# Changing a minibinder against thioredoxin, one residue at a time

The target is thioredoxin.

Target sequence: MTLVHITKENFEQEVLKSDIPVIIDFWAEWCGPCRMMGPVFEDLSKEYTGKLKFAKLDTESEPELAGEFQIRGIPSLSIISKTEEVNRLVGFMPKEALKSRIDETLEKIKKK

Starting binder sequence: SEINRELRRVVRELEAALAGSPDRDALVVETIPAEDDDGEDEVVMYAHRPLRDPEVIRLMYRVFELLLERDRAR

All structures and binding effects described here are computed, and none has been measured.

## Candidate 1: L67R

For the L67R variant, the predicted binding affinity declines sharply. In the parent sequence, Leu67 sits on the binder's second helix and rests against the target's Phe92. With arginine there, no reliable bound arrangement emerges. A long, charged side chain is probably a poor substitute for leucine at this hydrophobic contact, so Leu67 stays.

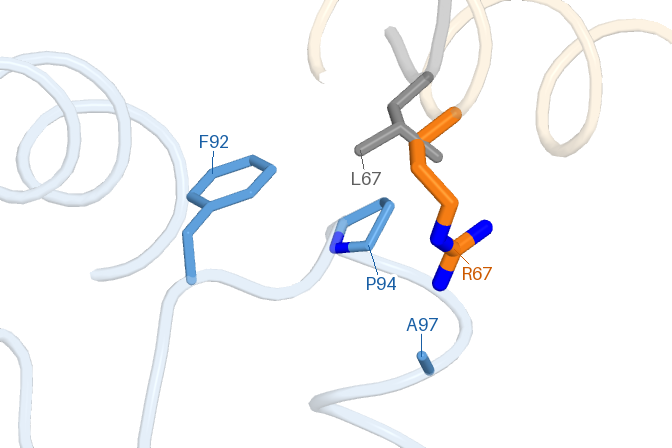
The L67R change near the target's Phe92, Pro94 and Ala97, with the old side chain in gray, the new one in orange and target residues in blue. These views use one predicted model apiece and draw its polar contacts as dashes; the text goes by what most predictions agree on, which may be fewer bonds.

## Candidate 2: V44Y

Here V44Y raises predicted binding. Val44, on the binder's second strand, only grazes the target's Val90 and Gly91. The longer tyrosine lies against the target's Met93 and hydrogen-bonds to its Arg101, while the binder's His48 gains a contact with target Arg72. The gain plausibly comes from reaching surface that valine leaves unused. V44Y becomes part of the parent sequence.

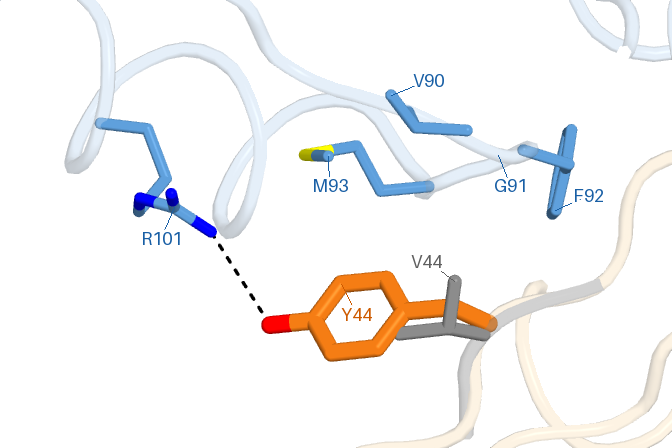
V44Y with the target's Val90, Gly91, Phe92, Met93 and Arg101.

## Candidate 3: L27N

The L27N variant's predicted engagement with the target fades drastically. Leu27, on the binder's first strand, has no lasting contact with the target, yet the asparagine variant cannot be placed on it with confidence. Interface contacts do not explain this. Leucine may support the binder's own fold in a way that small, polar asparagine cannot, and it is retained.

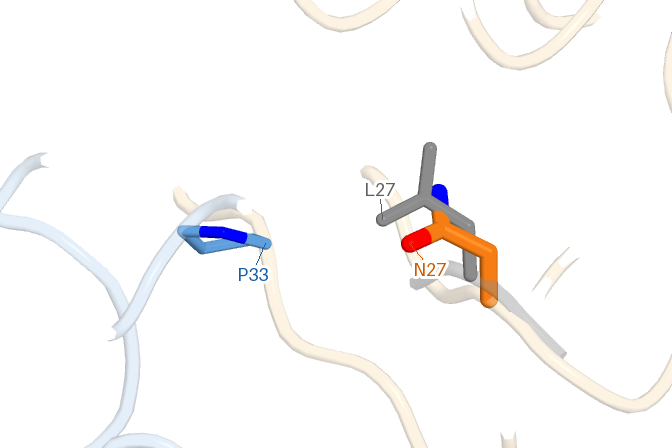
L27N with the target's Pro33.

## Candidate 4: P50V

A loop change, P50V in the binder, leaves predicted binding to the target about as it is. Pro50 leans on the target's Trp30, and valine, another compact nonpolar residue, does the same. The hydrogen bond from binder Tyr44 to target Arg101 disappears without an evident net cost. The parent sequence keeps its proline.

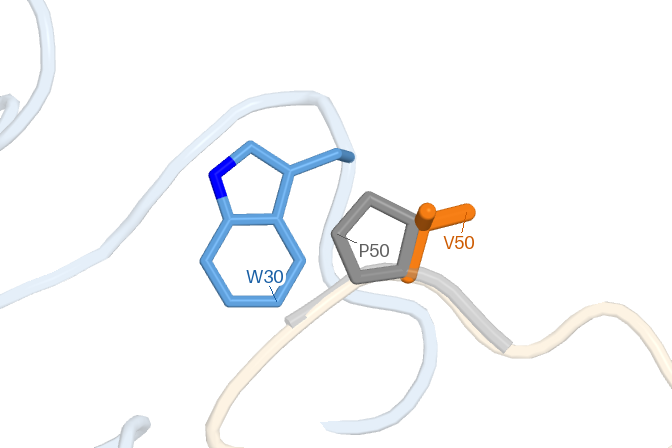
P50V beside the target's Trp30.

## Candidate 5: P50W

For the P50W variant, the computed binding affinity declines. Tryptophan touches the target's Trp30, just as proline does, so a lost contact is not the explanation. The bulky double ring may be awkward to accommodate in this binder loop, and it finds no additional partner. The change is dropped.

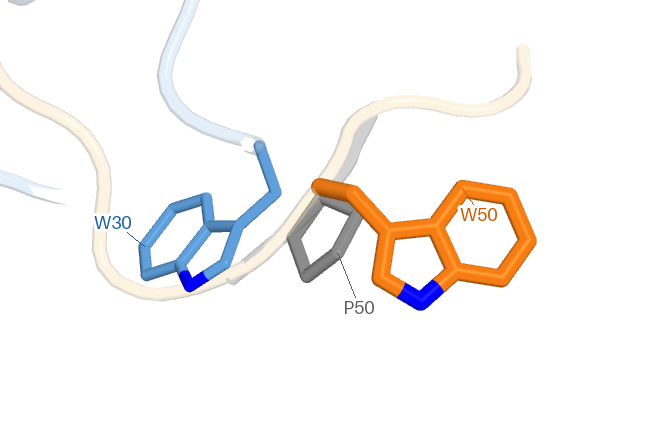
P50W beside the target's Trp30.

## Candidate 6: R74K

Here R74K keeps modelled binding roughly steady. Arg74, the binder's C-terminal residue, brushes the target's Glu96 and Ala97, whereas lysine keeps the positive charge but makes no persistent contact. The bond between binder Tyr44 and target Arg101 is again missing. Neither interaction seems to count for much, and the parent sequence is unchanged.

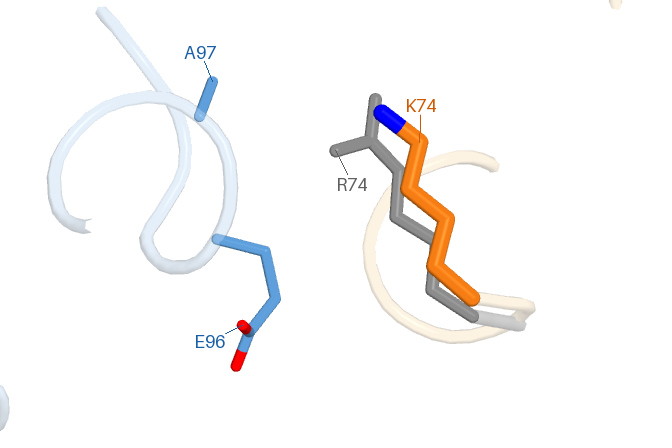
R74K with the target's Glu96 and Ala97.

## Candidate 7: D71R

The D71R variant's engagement with the target is predicted to fall steeply. Asp71, on the binder's second helix, lies against the target's Pro94 and Glu96 and hydrogen-bonds to the backbone of Lys95 and Glu96. The arginine variant yields no dependable model of the complex.

These target residues mark the start of a helix, where exposed backbone NH groups welcome a negatively charged acceptor. Arginine is a positively charged donor and presumably cannot fill that role, even with the acidic Glu96 nearby. Asp71 stays.

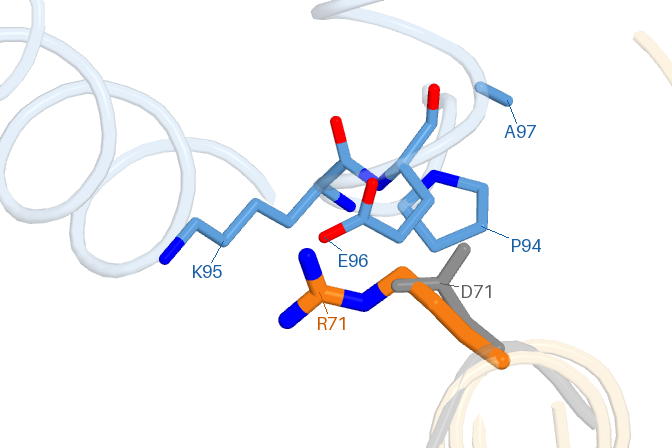
D71R, with the variant laid onto the parent's pose, near the target's Pro94, Lys95, Glu96 and Ala97.

## Candidate 8: D71E

A conservative change, D71E in the binder, weakens predicted binding to the target. Glutamate preserves the charge, the contacts with target Pro94 and Glu96, and the hydrogen bond to the Glu96 backbone, but loses the one to the Lys95 backbone. Its extra methylene probably shifts the carboxylate out of position, suggesting that length matters here as well as charge. The parent sequence keeps aspartate.

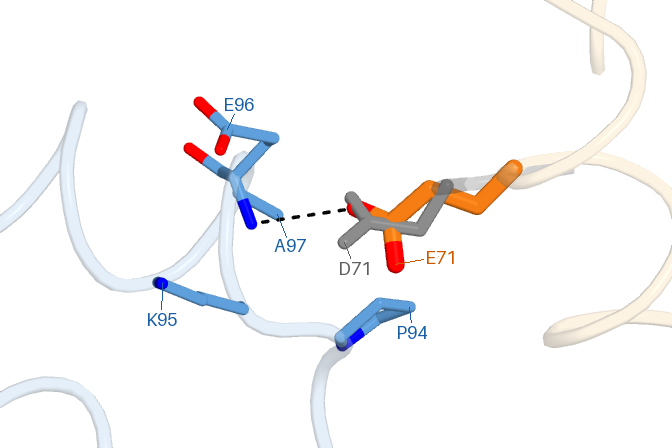
D71E with the target's Pro94, Lys95, Glu96 and Ala97.

## Candidate 9: F64M

For the F64M variant, the predicted binding affinity improves greatly. Phe64, on the binder's second helix, contacts the target's Gly32, Pro33, Met36 and Phe92. Methionine keeps all of these except Gly32, so added contacts cannot account for the gain. One possibility is that its slim, flexible chain settles into this hydrophobic patch more comfortably than a rigid ring. F64M joins V44Y in the parent sequence.

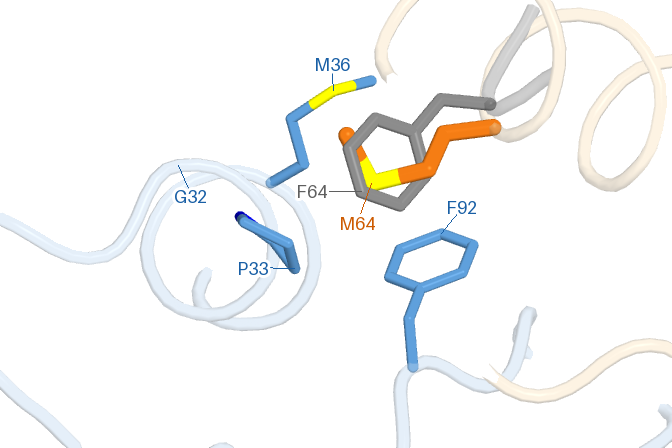
F64M among the target's Gly32, Pro33, Met36 and Phe92.

## Candidate 10: P50S

Here P50S keeps computed binding at about the same level. Serine is small and polar, yet it touches the target's Trp30 as proline does. This binder loop position appears to need neither proline's rigidity nor a hydrophobic side chain. The change offers no clear advantage and is not carried forward.

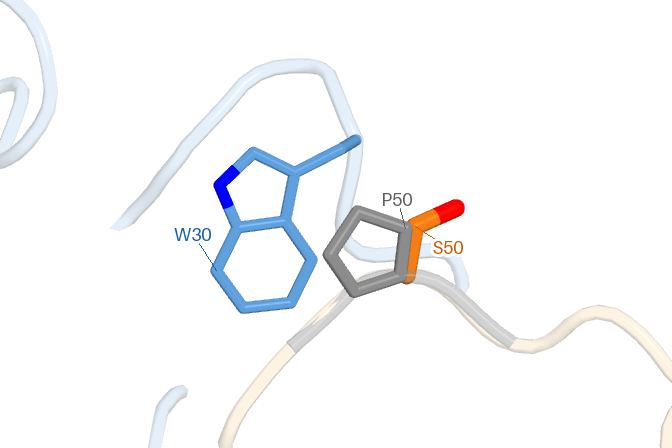
P50S beside the target's Trp30.

## Candidate 11: A47L

The A47L variant's engagement with the target is expected to intensify. Ala47, on the binder's second strand, touches the target's Trp30 and shares a backbone hydrogen bond with its Ile74. Leucine preserves both and also reaches the target's Cys31 and Pro33, at thioredoxin's active-site motif. It probably fills nonpolar space that alanine's single methyl group leaves open. The parent sequence now carries V44Y+A47L+F64M.

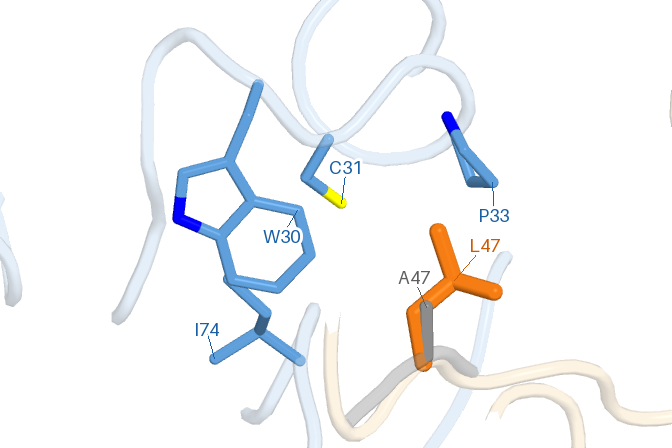
A47L with the target's Trp30, Cys31, Pro33 and Ile74.

## Candidate 12: E65V

A change on the second helix, E65V in the binder, leaves modelled binding to the target essentially as it is. Neither glutamate nor valine makes sustained contact with the target. Although position 65 is next to the binder's Met64, neighbors in a helix point in different directions, which may explain why removing the charge matters so little. Glu65 remains.

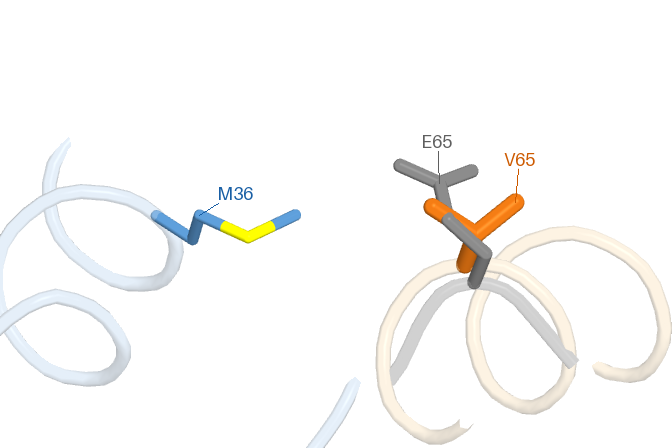
E65V with the target's Met36.

## Candidate 13: D71Y

For the D71Y variant, the predicted binding affinity drops heavily. In the current parent sequence, Asp71 hydrogen-bonds to the backbone of three target residues: Lys95, Glu96 and Ala97. Tyrosine lies against the target's Pro94, Lys95 and Glu96 but makes none of those bonds. Covering the surface with a ring apparently cannot compensate for leaving the backbone without its partner. The change is discarded.

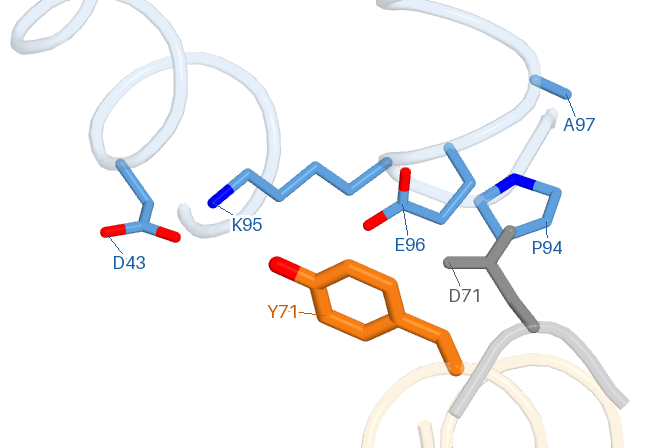
D71Y with the target's Asp43, Pro94, Lys95, Glu96 and Ala97.

## Candidate 14: P50M

Here P50M holds predicted binding more or less steady. Methionine takes over proline's contact with the target's Trp30 and adds no other. With valine and serine also tolerated, this binder position looks permissive, and methionine's flexibility may let it avoid the penalty seen with tryptophan. Pro50 stays in the parent sequence.

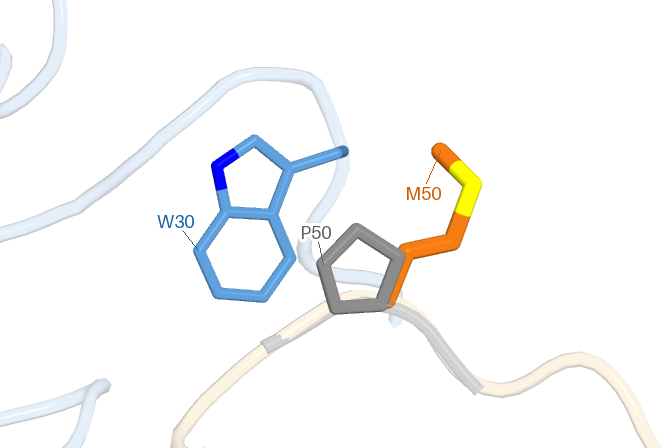
P50M beside the target's Trp30.

## Candidate 15: M45L

The M45L variant's modelled engagement with the target likely remains steady. Met45, on the binder's second strand, forms a backbone-to-backbone hydrogen bond with the target's Phe92. Leucine keeps it and adds side-chain contacts with target Pro33 and Phe92, to no clear benefit. The main contribution here may be the backbone bond, which either residue can supply. Met45 is retained.

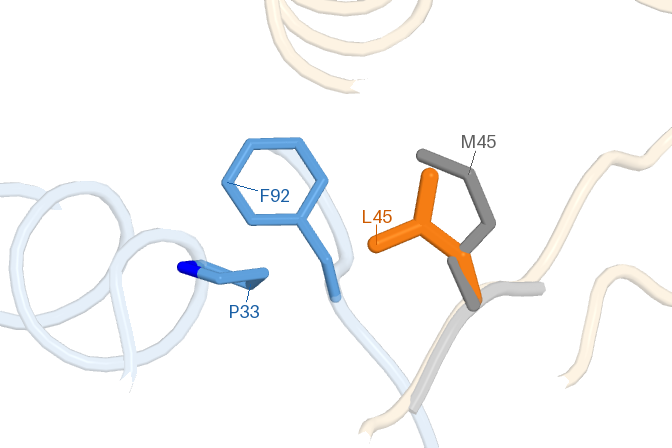
M45L with the target's Pro33 and Phe92.

## Candidate 16: Y44L

An aromatic-to-aliphatic change, Y44L in the binder, leaves predicted binding to the target much as it is. Leucine gives up tyrosine's contact with target Met93 and its hydrogen bond to Arg101, and rests on the target's Val90 instead. The binder's Tyr46 also loses touch with target Gly91.

The earlier gain over valine may therefore reflect a longer side chain that packs against the target more than any particular hydrogen bond, although leucine is tried in a parent with two further changes. Tyr44 stays.

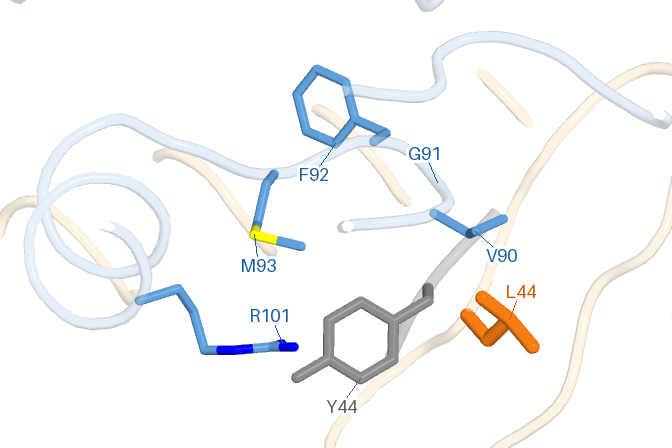
Y44L with the target's Val90, Gly91, Phe92, Met93 and Arg101.

## Candidate 17: V43T

For the V43T variant, the computed binding affinity holds about steady. Val43, on the binder's second strand, makes only glancing contact with the target's Phe92, as does threonine. Both have a similar branched shape that suits a strand, and trading a methyl for a hydroxyl seems to matter little at the fringe of the interface. The parent sequence keeps valine.

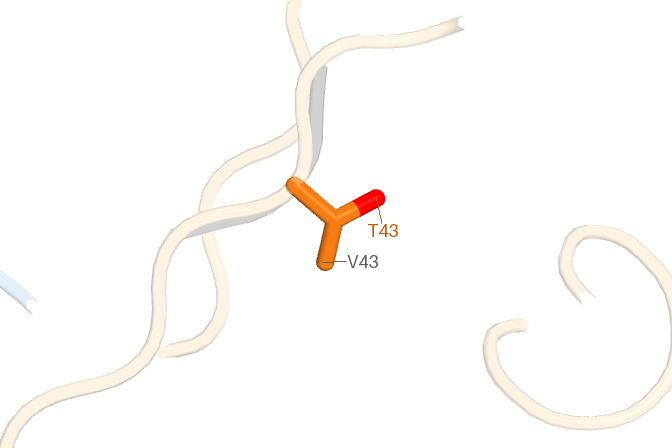
V43T, with no target residue close enough to be drawn.

## Candidate 18: H48Y

Here H48Y keeps predicted binding close to that of the parent sequence. His48, in the loop after the binder's second strand, lies against the target's Arg72 and hydrogen-bonds to its backbone. Tyrosine loses that bond but touches both Arg72 and Gly73 of the target. The broader contact may offset the missing bond, and the change is not adopted.

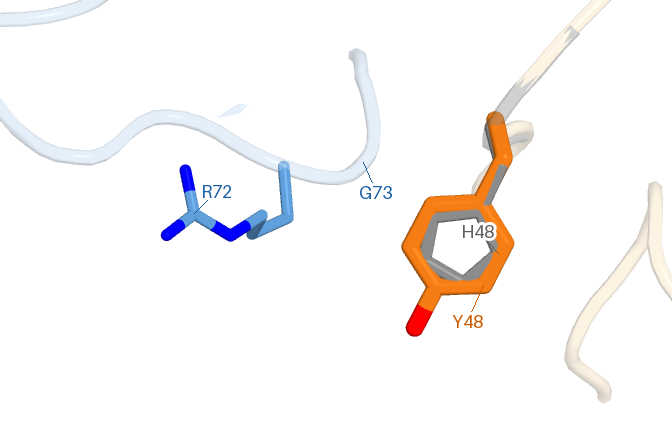
H48Y with the target's Arg72 and Gly73.

## The resulting design

The best design overall carries V44Y+A47L+F64M. It is predicted to bind far better than the starting binder, and its interface is modelled with confidence.

Final binder sequence: SEINRELRRVVRELEAALAGSPDRDALVVETIPAEDDDGEDEVYMYLHRPLRDPEVIRLMYRVMELLLERDRAR

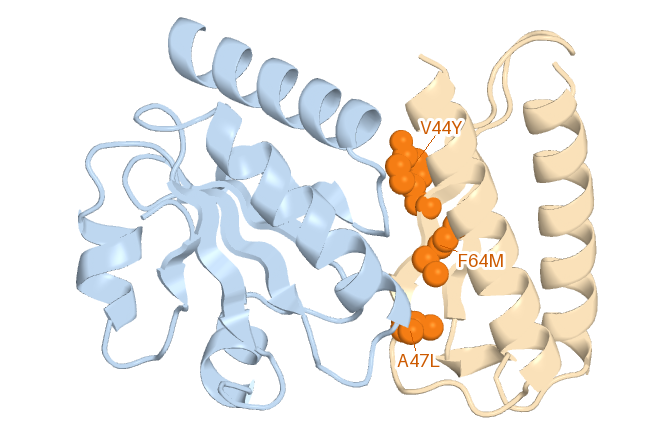
The whole final complex, with the target in pale blue, the binder in pale orange and the side chains that differ from the start as orange spheres.

## What thioredoxin wants from a binder

The predictions favor a binder that meets thioredoxin with a strand and a helix. On the strand, binder positions 45 and 47 make backbone hydrogen bonds to the target's Phe92 and Ile74, while Tyr46 covers target Gly73, Val90 and Gly91. Leucine is preferred over alanine at 47, where it reaches the target's Trp30, Cys31 and Pro33. Position 44 does better with tyrosine than valine, and leucine serves about as well as tyrosine.

On the helix, the predictions favor nonpolar side chains facing the target's Pro33, Met36 and Phe92. Methionine in place of phenylalanine at binder position 64 gives the largest single gain, and Met60, Tyr61, Leu67 and Leu68 complete this face. Position 71 calls for aspartate, whose short, acidic side chain bonds to the target backbone from Lys95 to Ala97. Glutamate there is worse, and arginine or tyrosine far worse.

The predictions also argue against arginine at binder position 67, tryptophan at 50, and asparagine in place of Leu27, even though that residue makes no regular contact with the target. The changes tried at 43, 45, 48, 65 and 74 make little difference, as do valine, serine and methionine at 50. Throughout, the models appear to reward a side chain's fit more than the number of target residues it touches.